# Substitutions in a minibinder against an SsgA family regulator

The starting design was a 67-residue minibinder, modelled against an SsgA family sporulation and cell division regulator from an unclassified Streptomyces.

Target sequence: MSPLLEFPLQARLVTPPATRRIPALLCYDRHDPLAVRAVFPAPPELEAPDTVWIFGRELLEVGLHAPAGIGDVHVRPCGPDRTAVELHAPEGMALIEFGTLELRRFLWRSYALVPQGQEHHNLGLDQDLTELLRRPLQG

Starting design: MKLKIRVRGKTVYTIPLDDLLYVRLYDNGSVVIYTKNGNVITTKADEIELEGPKEVVDKIKEIIKKR

The two are predicted to dock like this:
């Protein structure tokens, strides 16, 4: 099952003192409209599964302009043309840098599938939680 | 009213319920909590503890337990 938008790009894995270019794939599926996926292919010689991180599309959008994120994924500007994504796992933190214009282009393509702010029109998810959160305001 | 989320037994996030939009569990075990402000909490379902209004906490537990 492939995402409806797949956006290949090059990223930089920062492992001080070194920085290494790595391939990445950003994915957006209109059936999961609040989320983006970052896929990092395993080296072919290792025959290991790709690494997949799921986080909010809005987190990525906000993070292009200011530090954003709670939990395991944080996004922040790290230069005029660079954006950093911190991925926190129990074994450690990975720092990945992307070109900001490439991230903006990915987001623009994703907004063509589901406009920013209209994600609820595509949700086929648990509506019971939404109704519970509205109950105090319906009186 | 607030939802408190404890991650890995130590990090605590407090979210006003008015900001909470949605919670989803993914096949790889990730839990994403979506808020109105664009803040998203990504963590694993078995590393999270919840405190807040009982009906909301119970519903979120159903979601992250995989129904």
């Amino acid at each position: 099952m492939s995402p409806l938008l797949e956006f290949p790009l090059q990223a930089r894995l920062v492992t001080p003192p070194a920085t290494r270019r790595i391939p990445a794939l950003l994915c957006y599926d209109r059936h999961d409209p609040l989320a983006v996926r970052a896929v990092f292919p395993a080296p072919p010689e290792l025959e290991a599964p790709d690494t997949v991180w799921i986080f909010g599309r809005e987190l990525l959008e906000v993070g292009l302009h200011a530090p954003a994120g709670i939990g395991d994924v944080h996004v922040r500007p790290c230069g005029p043309d660079r954006t950093a994504v911190e991925l926190h796992a129990p074994e450690g933190m990975a720092l990945i840098e992307f070109g900001t214009l490439e991230l903006r282009r990915f987001l623009w393509r994703s907004y063509a599938l589901v406009p920013q702010g209209q994600e609820h029109h595509n949700l086929g998810l648990d509506q019971d939680l939404t109704e519970l959160l509205r109950r105090p305001l319906q009186g | 009213m607030k939802l408190k989320i404890r991650v890995r037994g130590k990090t605590v996030y407090t979210i006003p319920l008015d900001d909470l939009l949605y919670v989803r569990l993914y096949d790889n075990g990730s839990v994403v909590i979506y808020t109105k402000n664009g803040n998203v909490i990504t963590t694993k379902a078995d590393e999270i503890e919840l405190e807040g209004p009982k009906e909301v906490v119970d519903k979120i537990k159903e979601i992250i337990k995989k129904r």

The binder's third to fifth strands lay across target D32, L34, I54 and G56, with the fifth also meeting the target loop around I70. Binder R8 formed a salt bridge with D72 of that loop, while the binder's helix rested on target L129 and L132.

Nothing was assayed; all structures and effects on binding were predicted by a model. Each variant was built from the best design so far, the incumbent, and compared with it. Residues belong to the binder unless marked as the target's.

## 1. Y26->R and E47->R

Together, Y26->R and E47->R were predicted to make a far poorer binder than the starting design. In strand 3, Y26 had hydrogen-bonded to target D32 and packed against target I54, while loop residue E47 only grazed target P90. The variant could not be placed reliably, so its contacts were unknown.

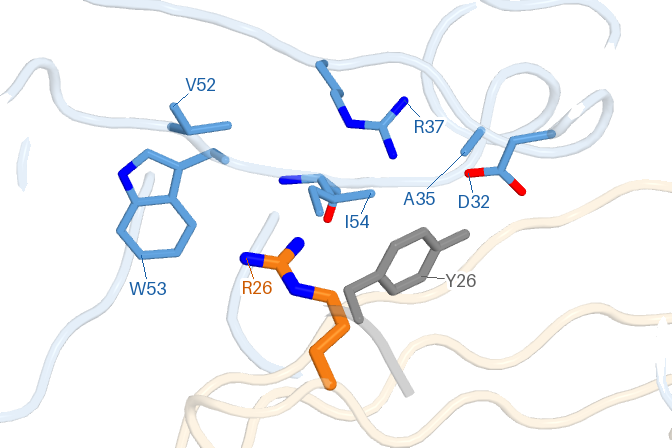
Y26->R, laid onto the earlier design's pose, shows the old side chain in gray, the new in orange and target residues including D32, R37 and I54 in blue. Dashes in these pictures mark polar contacts in a single prediction; some don't hold up in repeat predictions, and the text doesn't count them.

## 2. Y26->R

Y26->R alone underperformed the incumbent by a large predicted margin. Again no dependable pose emerged, so this substitution was damaging even without E47->R. Arginine probably could not replace the tyrosine's combination of a flat ring on target I54 and a hydroxyl at target D32.

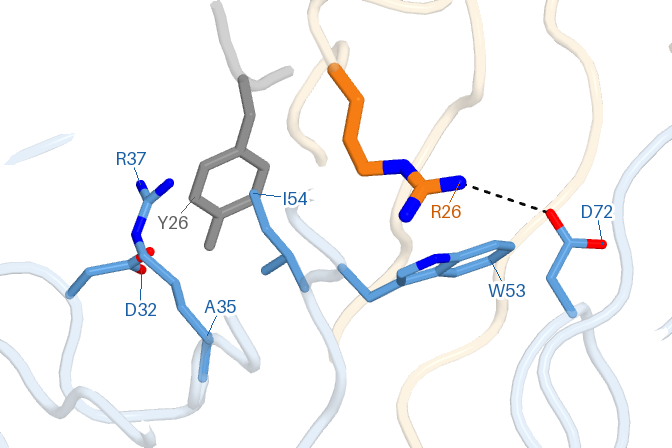
Y26->R is shown with target D32, R37 and I54.

## 3. N39->K

With N39->K, the binder was expected to grip the target about as well as the incumbent, which stayed. Lysine lay against target I70, as this strand 5 asparagine had. The pose shifted, with V23 trading target L129 for L132, among other exchanges that brought no net benefit.

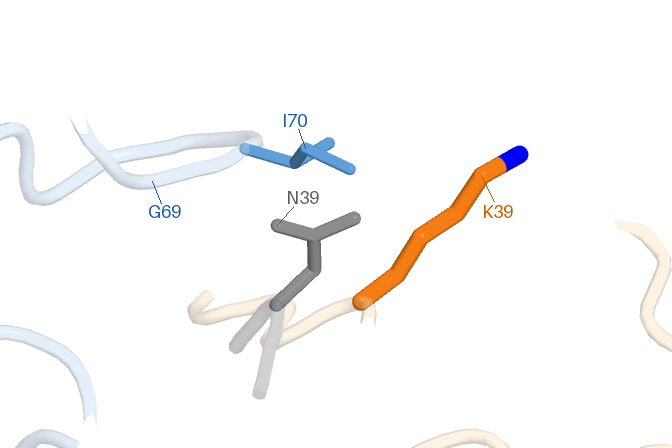
N39->K is shown beside target G69 and I70.

## 4. Y34->V

Predicted binding deteriorated with Y34->V. The tyrosine had reached from strand 4 to target L34 and G56, whereas valine made no lasting contact, presumably being too short to span the gap. I41 also lost its packing against target I70.

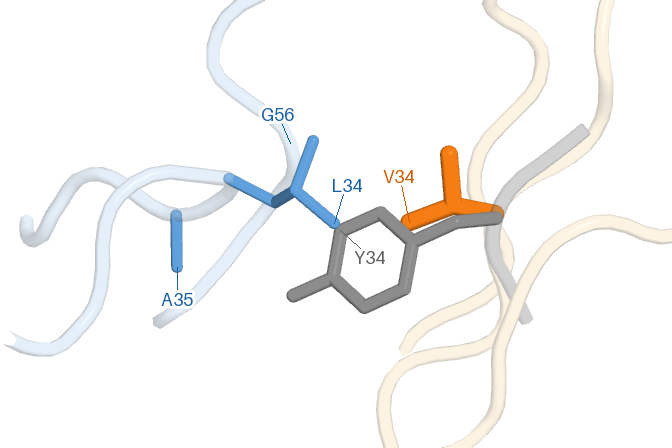
Y34->V is shown with target L34, A35 and G56.

## 5. Y26->I

Y26->I was predicted to leave the binder far poorer than the incumbent. No trustworthy pose was found. Isoleucine cannot make the tyrosine's hydrogen bond to target D32, and the result suggested that hydrophobic bulk alone was insufficient here.

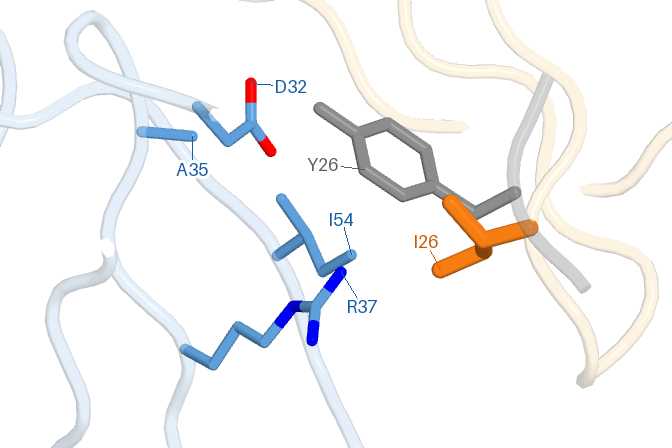
Y26->I is shown near target D32 and I54.

## 6. L21->Y

L21->Y roughly matched the incumbent in computed binding and was not kept. The strand 3 leucine had only brushed target L133, while tyrosine settled against target L34. T43 gained a hydrogen bond to target D72, but N39 and I63 lost packing, perhaps offsetting the gains.

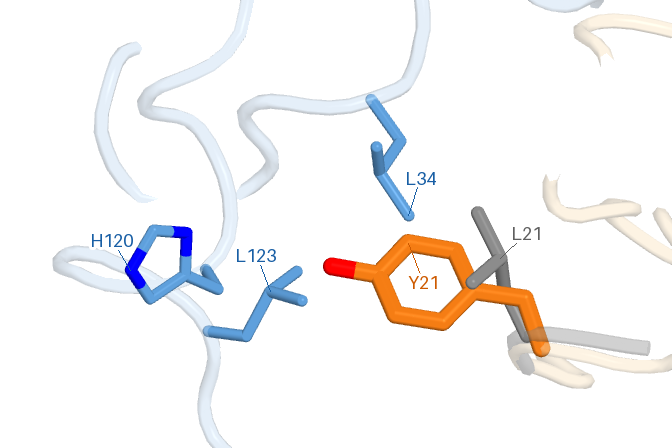
L21->Y is shown with target L34, H120 and L123.

## 7. V7->I and I41->A

With V7->I and I41->A, the modelled binder gripped the target better and became the incumbent. In strand 5, I41 had rested on target I70 and G71; alanine instead touched target V73 and formed a backbone-to-backbone hydrogen bond with target D72. In strand 1, I7 skimmed target G71 and D72, where valine had made no steady contact. A smaller residue at 41 may have let the backbones approach, although neither substitution was tested alone.

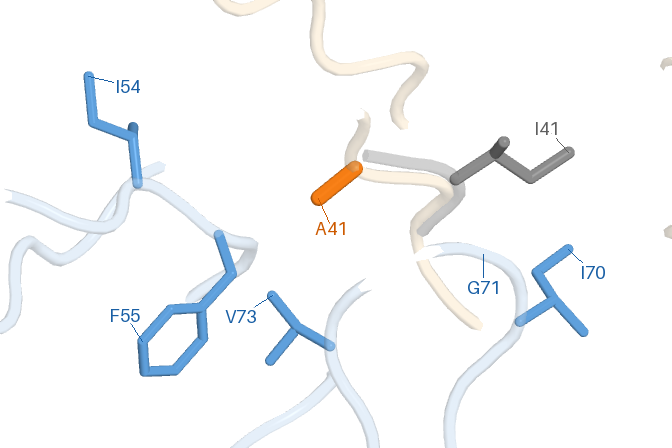
I41->A is shown with target I70, G71 and V73.

## 8. V40->S

Predicted binding improved with V40->S, which was carried forward. In the incumbent, this strand 5 valine had packed against target I70. Serine hydrogen-bonded to the backbone of target G56, and its own backbone paired with that of target I70. L21, N39 and A41 also gained packing. The small polar side chain probably helped seat the strand by satisfying a backbone group that valine could not.

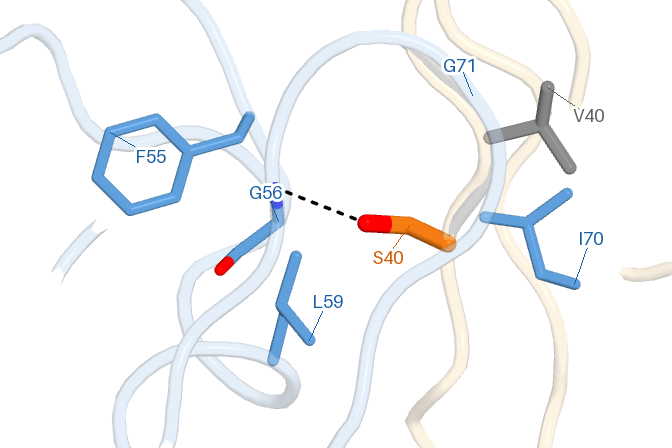
V40->S is shown near target G56 and I70.

## 9. Y13->S

Y13->S was predicted to make a better binder, and this variant became the incumbent. Both residues touched target I70 from strand 2. Elsewhere, I7 gained packing against target G71, while T42 lost a backbone hydrogen bond with target I70. The ring appeared dispensable, but these contacts did not clearly explain the gain.

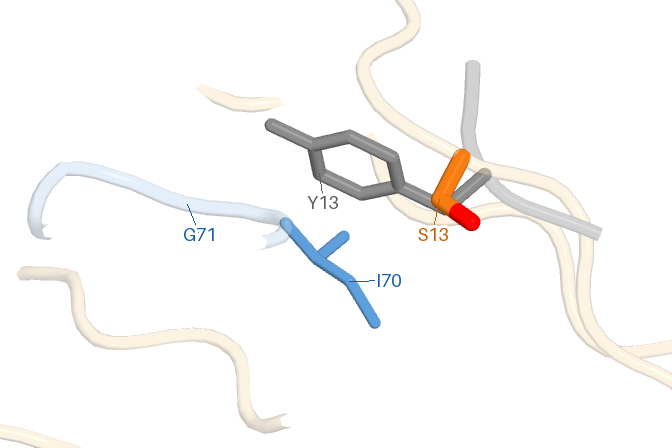
Y13->S is shown beside target I70 and G71.

## 10. L17->R and K59->G

The pair L17->R and K59->G underperformed the incumbent in the prediction. Loop position 17 remained marginal to the interface. On the helix, glycine gave up the lysine's salt bridge to target D128 and its packing against target L129. That loss, with glycine's tendency to loosen helices, was a plausible cause, though the substitutions were not separated.

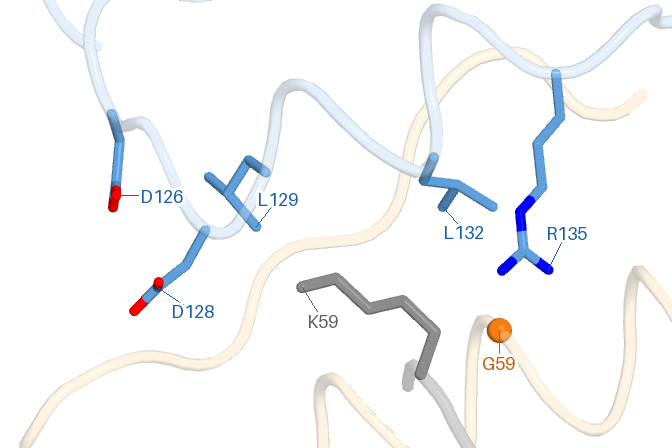
K59->G is shown with target D128, L129 and L132.

## 11. R8->A

With R8->A, the binder's expected grip was far worse. The arginine had extended from a loop to pair with target D72 and lie against target P90; alanine reached neither. T42 regained its backbone bond with target I70, which apparently could not compensate for the missing long, positive side chain.

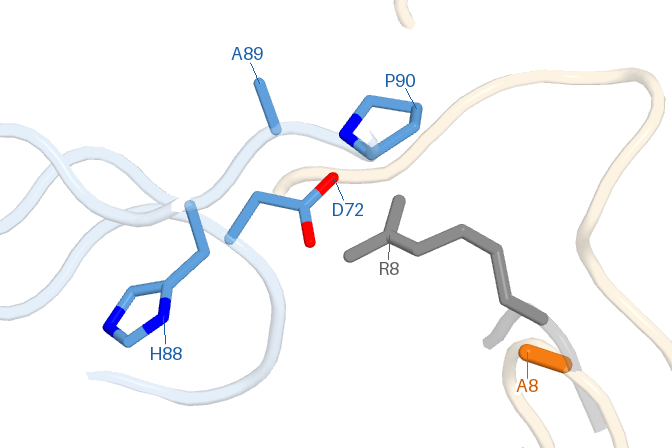
R8->A is shown near target D72 and P90.

## 12. E55->P

Predicted binding was essentially unchanged by E55->P, and the incumbent stood. The helix glutamate had formed a salt bridge with target R135 and packed against target L132, whereas proline only grazed the latter. These interactions therefore seemed to contribute little.

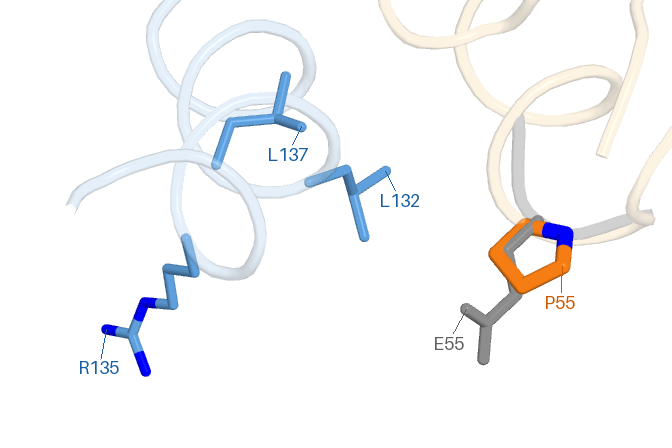
E55->P is shown with target L132 and R135.

## 13. K59->R

K59->R was predicted to leave the binder about as good as before and was not adopted. The salt bridge moved from target D128 to D126, and packing extended to target L132. Either long, positive side chain seemed to suit this patch of acids and leucines.

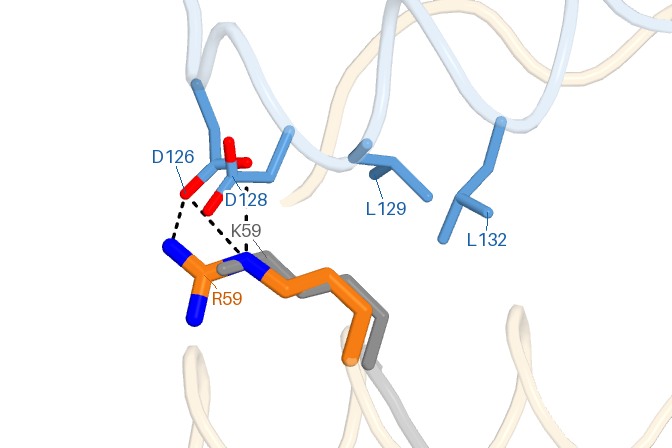
K59->R is shown with target D126, D128, L129 and L132.

## 14. G38->V and T42->H

G38->V with T42->H fell far below the incumbent in computed binding. Both lay in strand 5. Valine met target E58 and V62 but lost the glycine's backbone hydrogen bond with target L59. Histidine kept the threonine's hydrogen bonds and added packing against target W53 and I54, while S40 lost its backbone bond with target I70. Added bulk may have disturbed the strand's fit, but neither substitution could be singled out.

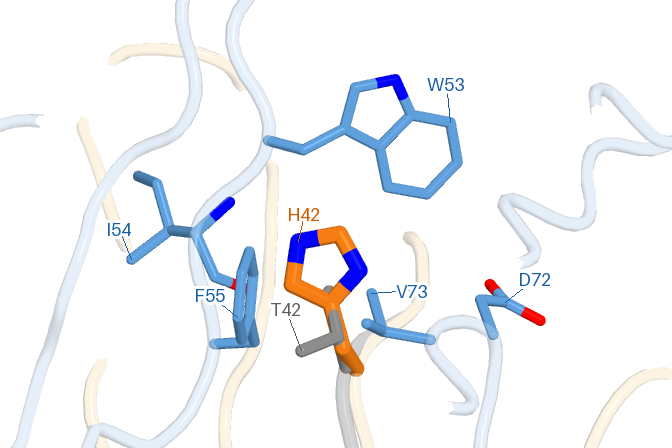
T42->H is shown among target W53, I54, D72 and V73.

## 15. R24->H

With R24->H, the modelled grip was about the same, so arginine was retained. Histidine gave up this strand 3 position's salt bridge to target D32 and scarcely reached that residue. The bridge seemed optional, perhaps because Y26 still engaged the same aspartate.

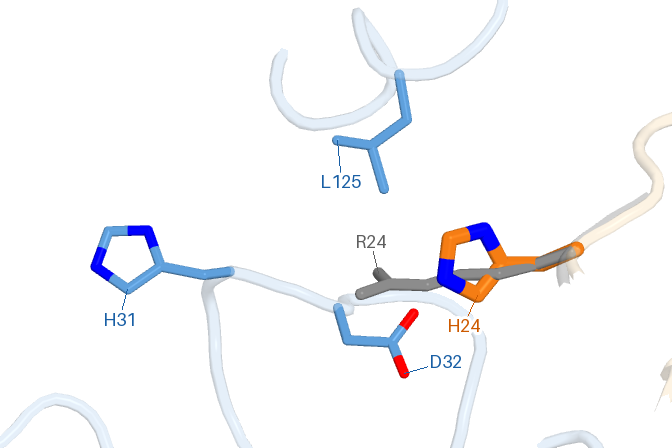
R24->H is shown with target H31, D32 and L125.

## 16. Y26->R and A41->V

Predicted binding deteriorated sharply with Y26->R and A41->V. Valine, like alanine, lay against target I70. R26 formed a salt bridge with target D32 and still touched target I54, but brought its positive charge close to target R37. Repulsion there may have contributed, consistent with the earlier result for Y26->R alone, although a cost from valine could not be excluded.

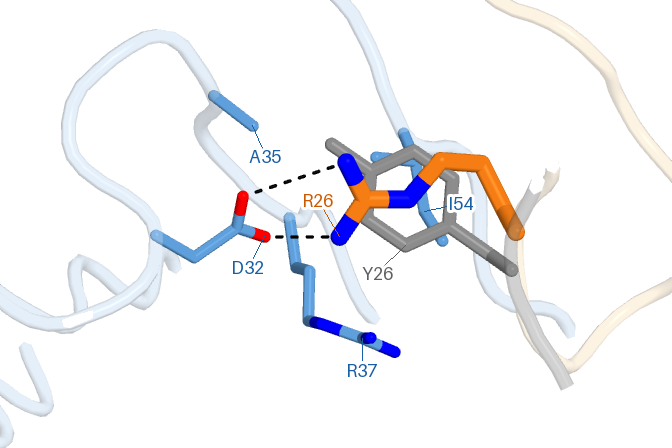
Y26->R is shown among target D32, A35, R37 and I54.

## 17. Y26->T and E55->A

Y26->T and E55->A were predicted to yield a poorer binder than the incumbent. Threonine kept contact with target I54 but lost target D32, and alanine kept target L132 but lost the bridge to target R135. Since E55->P had shed that bridge without evident cost, removal of the tyrosine was the likelier cause.

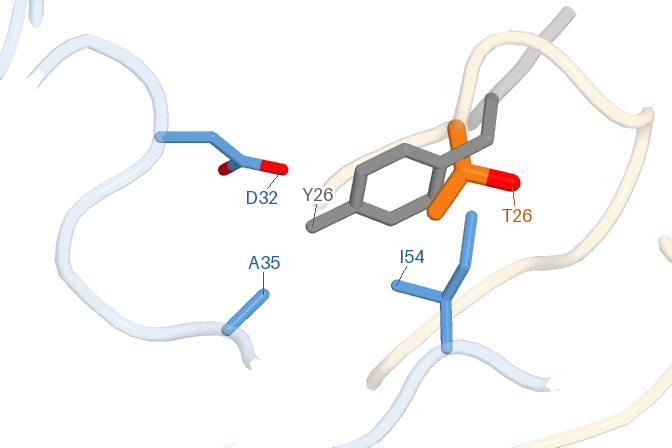
Y26->T is shown with target D32, A35 and I54.

## The final design and what the target favors

Variant 9 was the best overall. It carried V7->I, Y13->S, V40->S and I41->A, had a confidently modelled interface and was predicted to bind far better than the starting design.

Final design: MKLKIRIRGKTVSTIPLDDLLYVRLYDNGSVVIYTKNGNSATTKADEIELEGPKEVVDKIKEIIKKR

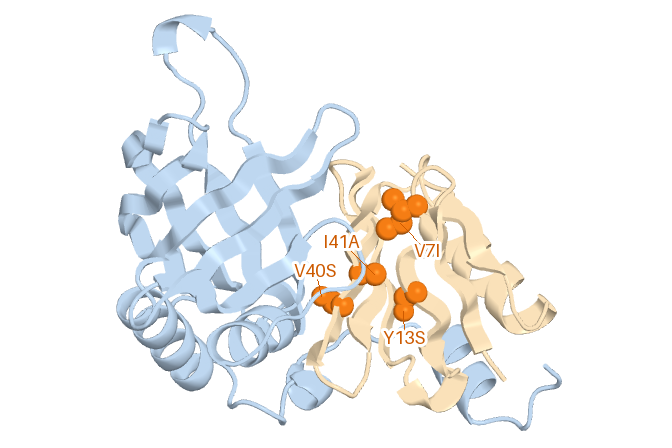
The final complex shows the target in pale blue and the binder in pale orange, with side chains that differ from the start as orange spheres.

The predictions favor arginine at binder position 8, facing target D72, and tyrosine at 26, bridging target D32 and I54. They also favor tyrosine at 34 over target L34 and, less certainly, a long positive residue at 59. Along strand 5, they prefer small residues that allow hydrogen bonding to the target's backbone: serine at 40 and, on the evidence of paired substitutions, glycine at 38, alanine at 41 and threonine at 42. Serine is preferred to tyrosine at 13, while positions 21, 24, 39 and 55 tolerated the replacements tried.

The same predictions argue against shortening R8 or Y34, crowding strand 5, or replacing Y26 with a smaller branched residue or with a positive charge near target R37.